The target is a DUF951 domain-containing protein from Bacillota.

Target sequence: MTSYQLDDIVQLKKPHACGANAWRIIRMGMDIRIKCQSCGHSVLIPRSRFERLLRKVLVPSGSQDGAGE

Starting antibody Fv, numbered sequentially along each chain: VH: QVQLQQPGADLVRPGVSVKLSCKASGYGTTLAKINWVKQRPGQGLEWIGMIFLENGFTRLSQKFKDKATLTVDKSSSTAYMQLSSPTSEDSAVYYCARKHPTKDALAYWGQGTLVTVSA VL: DIVLTQSPASLTVSLGQRATISCRASKSLNDDDDDDLEWYQQKPGQPPKLLIYRASSLASGIPARFSGSGSRTDFTLTINPVEADDVATYYCQQDERHLLTFGGGTKLEIK

This is the structural model for those sequences.
Amino acid sequence: MTSYQLDDIVQLKKPHACGANAWRIIRMGMDIRIKCQSCGHSVLIPRSRFERLLRKVLVPSGSQDGAGE
Amino acid sequence: QVQLQQPGADLVRPGVSVKLSCKASGYGTTLAKINWVKQRPGQGLEWIGMIFLENGFTRLSQKFKDKATLTVDKSSSTAYMQLSSPTSEDSAVYYCARKHPTKDALAYWGQGTLVTVSA
Amino acid sequence: DIVLTQSPASLTVSLGQRATISCRASKSLNDDDDDDLEWYQQKPGQPPKLLIYRASSLASGIPARFSGSGSRTDFTLTINPVEADDVATYYCQQDERHLLTFGGGTKLEIK
């Protein structure tokens, strides 16, 4: 299972209806809220469903250290 | 390093469209969301719009819908903003700014292009 | 569009004192747990510089004398203690589904 954390940008098995497939994880709990990086709409999905849909982490939140200057 | 390169100045005749450039480089550039911001001398910041480099998706401020057109050249990681029918009211510094990829805040700014529309 | 109203439009403080700048949003910024209010500092001839993101998180390289607080519609930037280098204009900014707006700005001067 691909590990993931808050603020990761992820790709899912199916793109958003807007055509993009880059989502930022903006809330984690019993459900996962993800925000489309193209159109800005967010969706809330059950954690188990999110984990089945997750393909990969595109931008890990922790790998940006130092780049924020 | 994340960088945004803008030309320093552009002198523009009234009514002649001008196209400003913003070249992005550094980590996460393919997923960059480039925002354009106008500032007239002595005035505040005005958001013009945003473009997503990956697919060209745009959002524009209502005020600028008929003034600005945003485009990208994905192969060169360059965003463009075209100003149509410039007037003296379009004389300003125009910044491009990029959101930090995962903090989602405008952490990276170009130095701005001073556009002067001659009378 | 969300309107951000900053107050005061300008303020003058003594070195070493506390400066408090207010930003009020016309709509609550907590609707989707994506409450993105940012603060920027701008000095003449320079681009804006990010100070605070997500209302209260200090940006990289920013001194701890800057802090942000507030939620929903009422947000505050605090500078304590004020130093000479803090003479600048300060802007708040929000982002709702990639539609950004800035506050009108607050000019800080030192006595």

Every structure and binding outcome here comes from computation rather than measurement.

## Round 1: Heavy 27, 102 and 108

Heavy Tyr27 touches target Val59 and Gln64 and hydrogen-bonds to Ser63. Heavy Thr102 rests against target Asp7, Ile9, Val59 and Ser61, and heavy Tyr108 against target Ala67. What, is the effect of heavy Tyr27→His/Thr102→Arg/Tyr108→Asn on binding?

Prediction: Neutral. The starting design remains the parent sequence, on which the next replacement is made.

Heavy Arg102 forms a salt bridge with target Asp65, while heavy His27 and Asn108 only graze the target. Gains and losses may cancel.

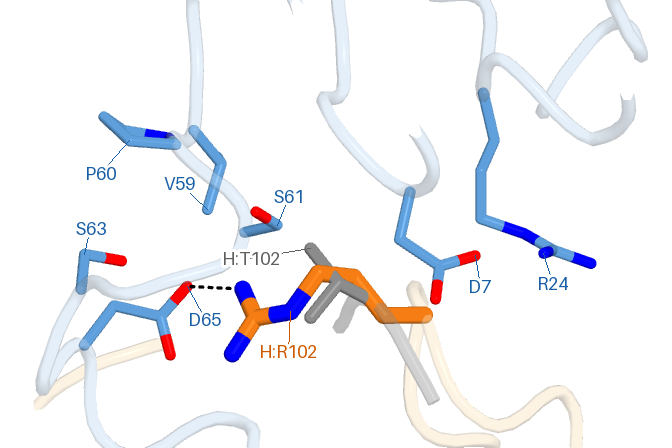
Heavy Thr102→Arg near target Asp7, Arg24 and Asp65, with the old side chain gray, the new one orange and target residues blue. These views use one predicted model apiece and draw its polar contacts as dashes; the text counts only contacts that most of the models share.

## Round 2: Light 33

Light Asp33, in CDR-L1, lies against target Arg27 and forms a salt bridge with it. How does light Asp33→Gly fare against the parent sequence?

Prediction: It fares worse.

No reliable bound arrangement emerges. Glycine removes a polar side chain facing a basic patch and adds flexibility, either of which could unsettle the loop.

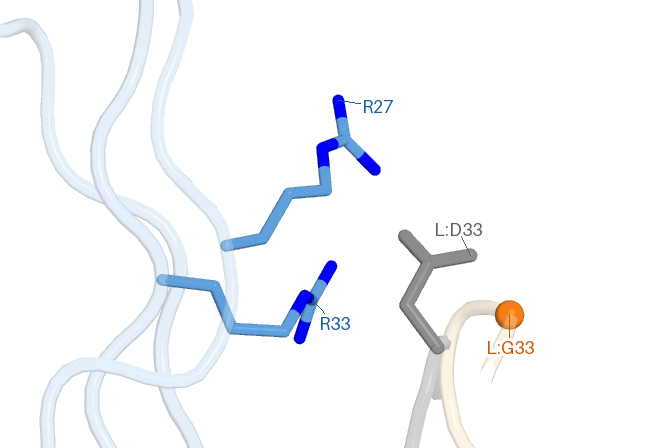
Light Asp33→Gly with target Arg27 and Arg33.

## Round 3: Heavy 59

Heavy Arg59, in CDR-H2, hydrogen-bonds to the backbone of target Cys39. Should heavy Arg59→Gly be avoided?

Prediction: Yes, modelled binding drops sharply.

The variant cannot be placed on the target with confidence. Arginine's long reach to that backbone probably provides an anchor that glycine cannot.

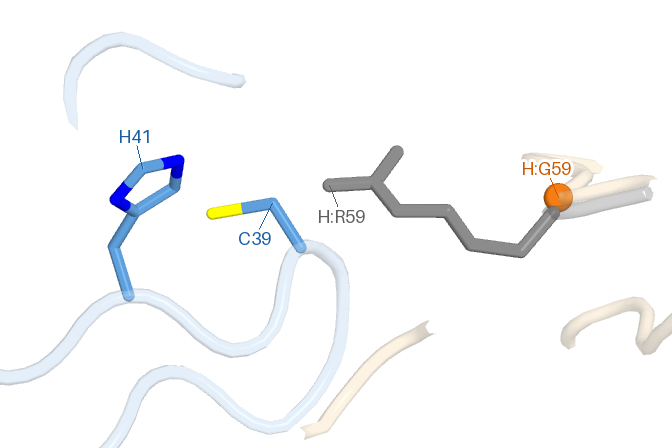
Heavy Arg59→Gly, laid onto the earlier design's pose, with target Cys39 and His41.

## Round 4: Heavy 104

Heavy Asp104, in CDR-H3, forms salt bridges with target Arg24 and Lys35. Is heavy Asp104→Glu a help, a hindrance or neither?

Prediction: A hindrance.

Glutamate keeps both bridges and adds a hydrogen bond to target Gln37, so its own contacts do not explain the decline. Heavy Thr102 loses touch with target Val59, suggesting that the longer side chain shifts the loop.

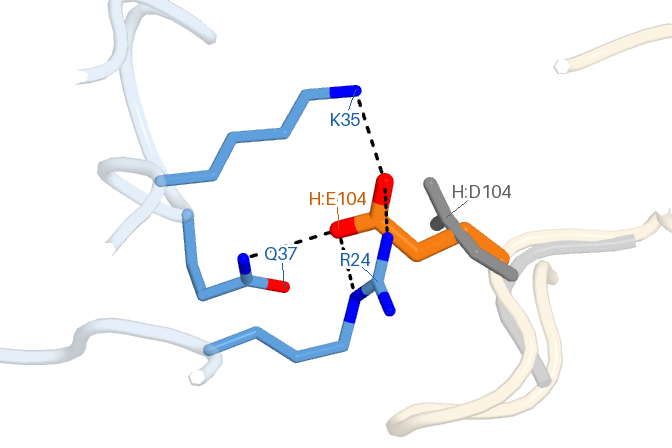
Heavy Asp104→Glu with target Arg24, Lys35 and Gln37.

## Round 5: Heavy 33

Heavy Lys33, in CDR-H1, hydrogen-bonds to target Gln37. Should we prioritize heavy Lys33→Arg when choosing binders to make?

Prediction: Yes, computed binding rises. This variant becomes the parent sequence.

Arginine bonds to both the side chain and the backbone of target Gln37, and its branched group of hydrogen-bond donors likely explains the gain. Elsewhere, heavy Lys103 pairs with target Asp65, and light Asp33 trades its salt bridge for hydrogen bonds to target Lys35 and Ser42.

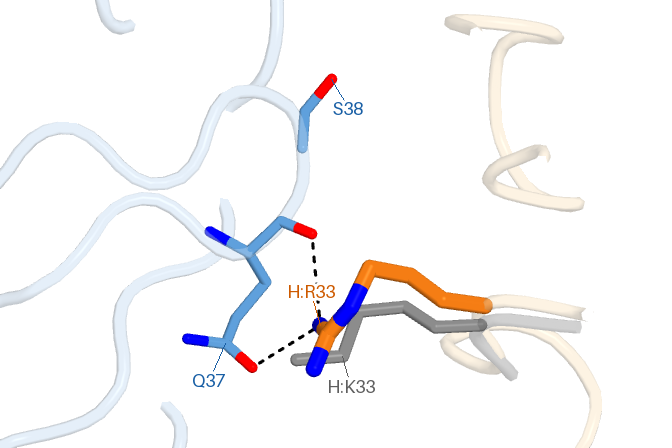
Heavy Lys33→Arg with target Gln37 and Ser38.

## Round 6: Heavy 27

Heavy Tyr27, in CDR-H1, leans on target Val59 and hydrogen-bonds to Ser63. What effect does heavy Tyr27→Leu have on binding?

Prediction: Strongly negative.

The complex has no dependable arrangement. Leucine lacks both the ring and the hydroxyl. Since histidine is tolerated alongside other replacements in round 1, a flat ring with some polarity may be what suits this position.

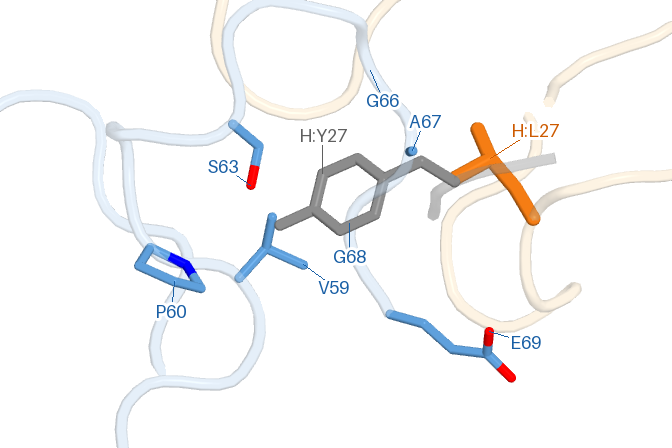
Heavy Tyr27→Leu with target Val59, Pro60 and Ser63.

## Round 7: Heavy 33

Heavy Arg33 holds target Gln37 by side chain and backbone. How does heavy Arg33→Leu compare with the parent sequence?

Prediction: It fares worse.

Leucine only brushes target Gln37 and Ser38, and heavy Phe52 also loses contact with that glutamine. This polar spot appears to need hydrogen-bond donors, which a hydrocarbon side chain lacks.

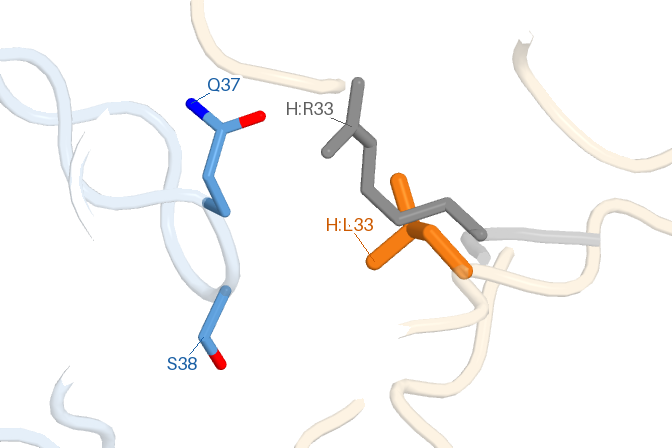
Heavy Arg33→Leu with target Gln37 and Ser38.

## Round 8: Light 98

Light His98, in CDR-L3, touches target Gln37, Ser38 and Gly40 and bonds to the Ser38 backbone. Should we avoid light His98→Tyr?

Prediction: Not necessarily; it is about neutral. The parent sequence stays unchanged.

Tyrosine extends the contact to target Lys35 and Cys39 and hydrogen-bonds to target Gln37 and the Cys36 backbone. The broader contact brings no clear advantage, perhaps because histidine's own bond is given up.

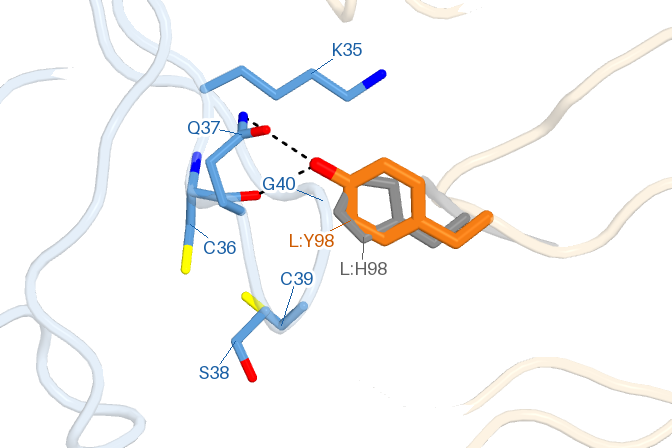
Light His98→Tyr with target Lys35 through Gly40.

## Round 9: Heavy 102

Heavy Thr102, in CDR-H3, now sits against target Asp7 and Ser61. Does heavy Thr102→Asn deserve priority?

Prediction: Yes, binding is expected to rise. The replacement joins the parent sequence.

Asparagine keeps the contact with target Ser61 and hydrogen-bonds to the backbones of target Asp7 and Val59. Its amide can both donate and accept, and bridging these two strand positions seems to outweigh the loss of heavy Lys103's salt bridge to target Asp65.

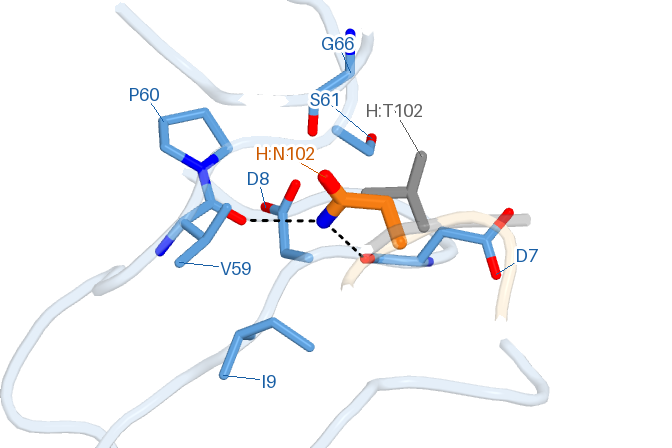
Heavy Thr102→Asn with target Asp7, Val59 and Ser61.

## Round 10: Light 32

Light Asp32, in CDR-L1, forms a salt bridge with target Arg27. What is the verdict on light Asp32→Tyr: help, hindrance or neither?

Prediction: Neither, really. Aspartate stays.

Tyrosine gives up the bridge and lies against target Arg33. Aromatic rings sit well against arginine, which may offset the lost charge pair.

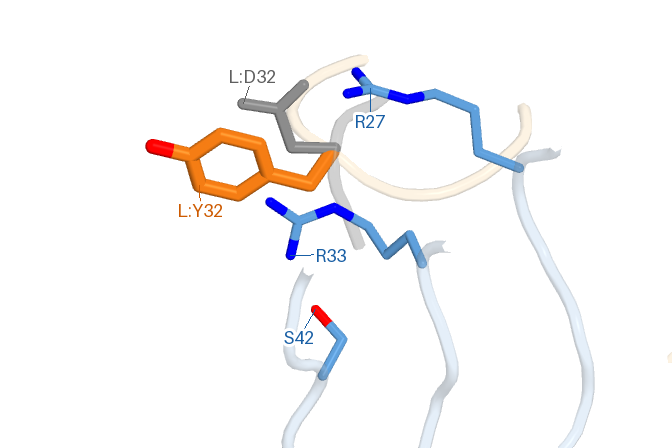
Light Asp32→Tyr with target Arg27, Arg33 and Ser42.

## Round 11: Light 99

Light Leu99, in CDR-L3, has no lasting contact with the target. How does light Leu99→Arg affect binding?

Prediction: Neutral. Leucine stays.

Arginine finds no consistent partner either, although neighbouring light His98 rearranges its contacts. The position probably lies outside the working interface.

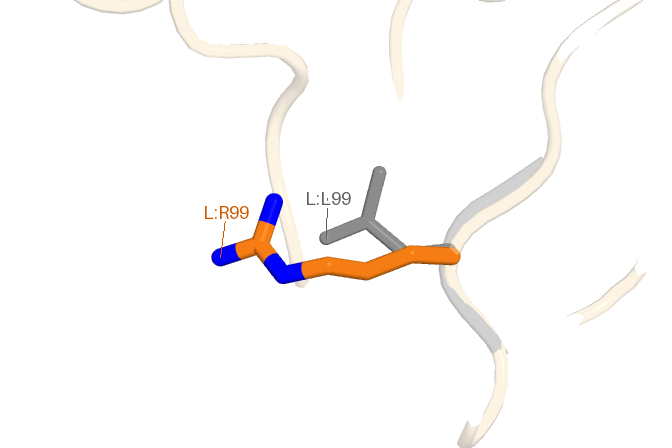
Light Leu99→Arg, with no target residue close enough to draw.

## Round 12: Heavy 52 and 101, light 98

Heavy Phe52, in CDR-H2, touches target Gln37 and Ser38, and heavy Pro101, in CDR-H3, touches target Val59. Light His98 bonds to the backbones of target Ser38 and Gly40. How does heavy Phe52→Tyr/heavy Pro101→Leu/light His98→Tyr fare against the parent sequence?

Prediction: It fares better. All three replacements are carried forward.

Heavy Tyr52 and Leu101 keep their predecessors' partners, while light Tyr98 again bonds to target Gln37 and the Cys36 backbone. Light Tyr98 alone is neutral in round 8, so the gain may come from the heavy replacements or from the combination; none can be credited individually.

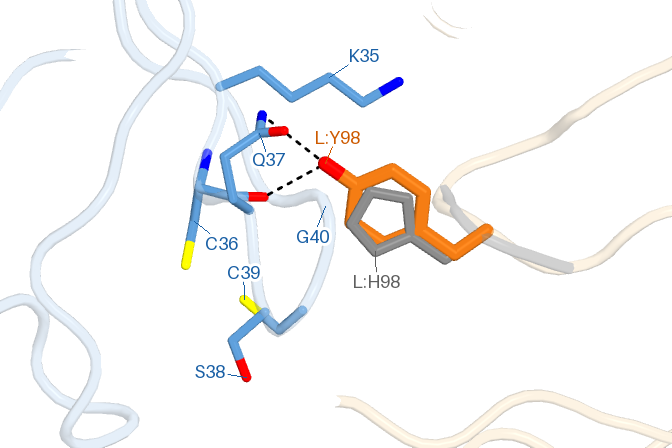
Light His98→Tyr with target Lys35 through Gly40.

## Round 13: Heavy 102

Heavy Asn102 bonds to the backbones of target Asp7 and Val59. Should heavy Asn102→Thr be avoided?

Prediction: Yes, modelled binding drops.

Threonine touches target Asp7, Ile9, Val59 and Ser61 and bonds to the Ser61 backbone. As in round 9, asparagine's particular backbone bonds appear to be worth more than threonine's packing.

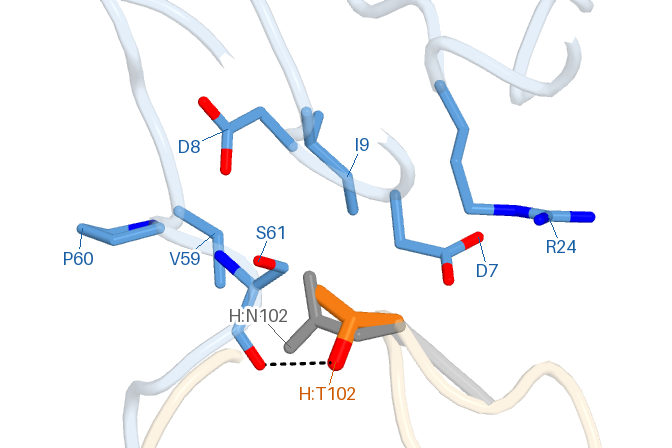
Heavy Asn102→Thr with target Asp7, Ile9, Val59 and Ser61.

## Round 14: Heavy 31 and 33, light 31

Heavy Leu31 rests on target Leu58, heavy Arg33 bonds to target Gln37, and the light Asp31 backbone bonds to target Arg27. Is heavy Leu31→Ile/heavy Arg33→Glu/light Asp31→Lys a help, a hindrance or neither?

Prediction: A major hindrance.

Heavy Ile31 still reaches target Leu58, but heavy Glu33 scarcely meets target Gln37, light Lys31 has no stable partner, and light Tyr98 loses its hydrogen bonds. Losing arginine's donors would fit round 7, and lysine may be repelled by target Arg27, but these effects cannot be separated.

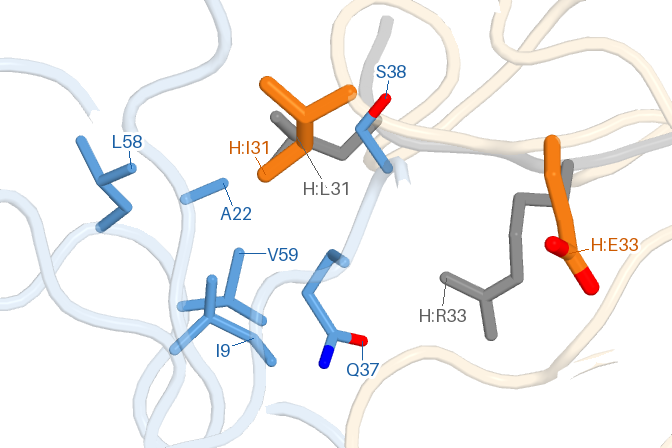
Heavy Leu31→Ile/Arg33→Glu with target Ala22, Gln37 and Leu58.

## Round 15: Heavy 57

Heavy Phe57, in CDR-H2, covers target Ser38 and Cys39. Should we prioritize heavy Phe57→Arg?

Prediction: No, computed binding falls steeply.

The antibody adopts a different pose, with arginine merely skimming the target's tail between Pro60 and Ala67. The flat ring probably helps seat the original pose in a way that a flexible, charged side chain does not.

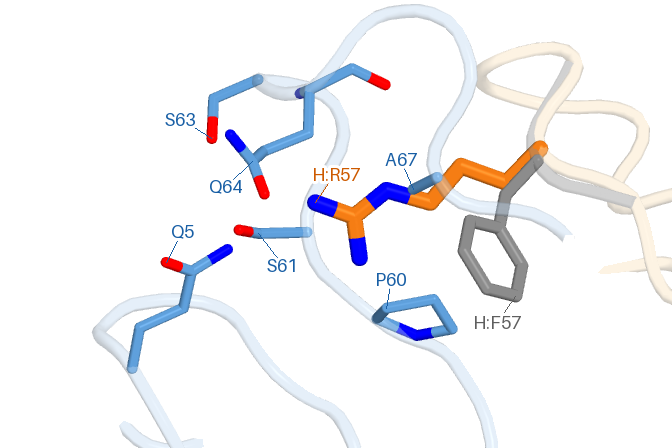
Heavy Phe57→Arg, with the old binder laid onto the new pose, near target Pro60, Ser61, Ser63, Gln64 and Ala67.

## What the target wants

The best design comes from round 12 and carries heavy Lys33→Arg/Phe52→Tyr/Pro101→Leu/Thr102→Asn with light His98→Tyr. It is predicted to bind far better than the start, with moderate confidence in its interface.

Final sequence: VH: QVQLQQPGADLVRPGVSVKLSCKASGYGTTLARINWVKQRPGQGLEWIGMIYLENGFTRLSQKFKDKATLTVDKSSSTAYMQLSSPTSEDSAVYYCARKHLNKDALAYWGQGTLVTVSA VL: DIVLTQSPASLTVSLGQRATISCRASKSLNDDDDDDLEWYQQKPGQPPKLLIYRASSLASGIPARFSGSGSRTDFTLTINPVEADDVATYYCQQDERYLLTFGGGTKLEIK

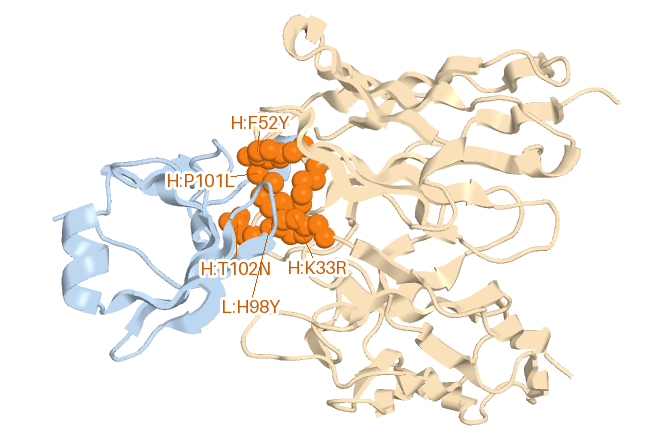
The whole final complex, target pale blue and binder pale orange, with side chains that differ from the start as orange spheres.

Around target Cys36 to Gly40, the predictions favor long hydrogen-bond donors and aromatic rings: arginine at heavy 33 and 59, phenylalanine at heavy 57, and tyrosines at heavy 52 and light 98, the last two favored only as a set with heavy Leu101. Near target Asp7 and Val59, they favor a backbone-bonding asparagine at heavy 102 and a polar ring at heavy 27. Facing the basic patch around target Arg24 and Lys35, they favor keeping aspartate at heavy 104 and light 33. Light 32 and 99 appear more forgiving.

The predictions argue against glycine at heavy 59 or light 33, leucine at heavy 27 or 33, arginine at heavy 57, and glutamate at heavy 104 or, less certainly, heavy 33. Well-placed hydrogen bonds, often to the target's backbone, seem to matter more than simply touching more of it.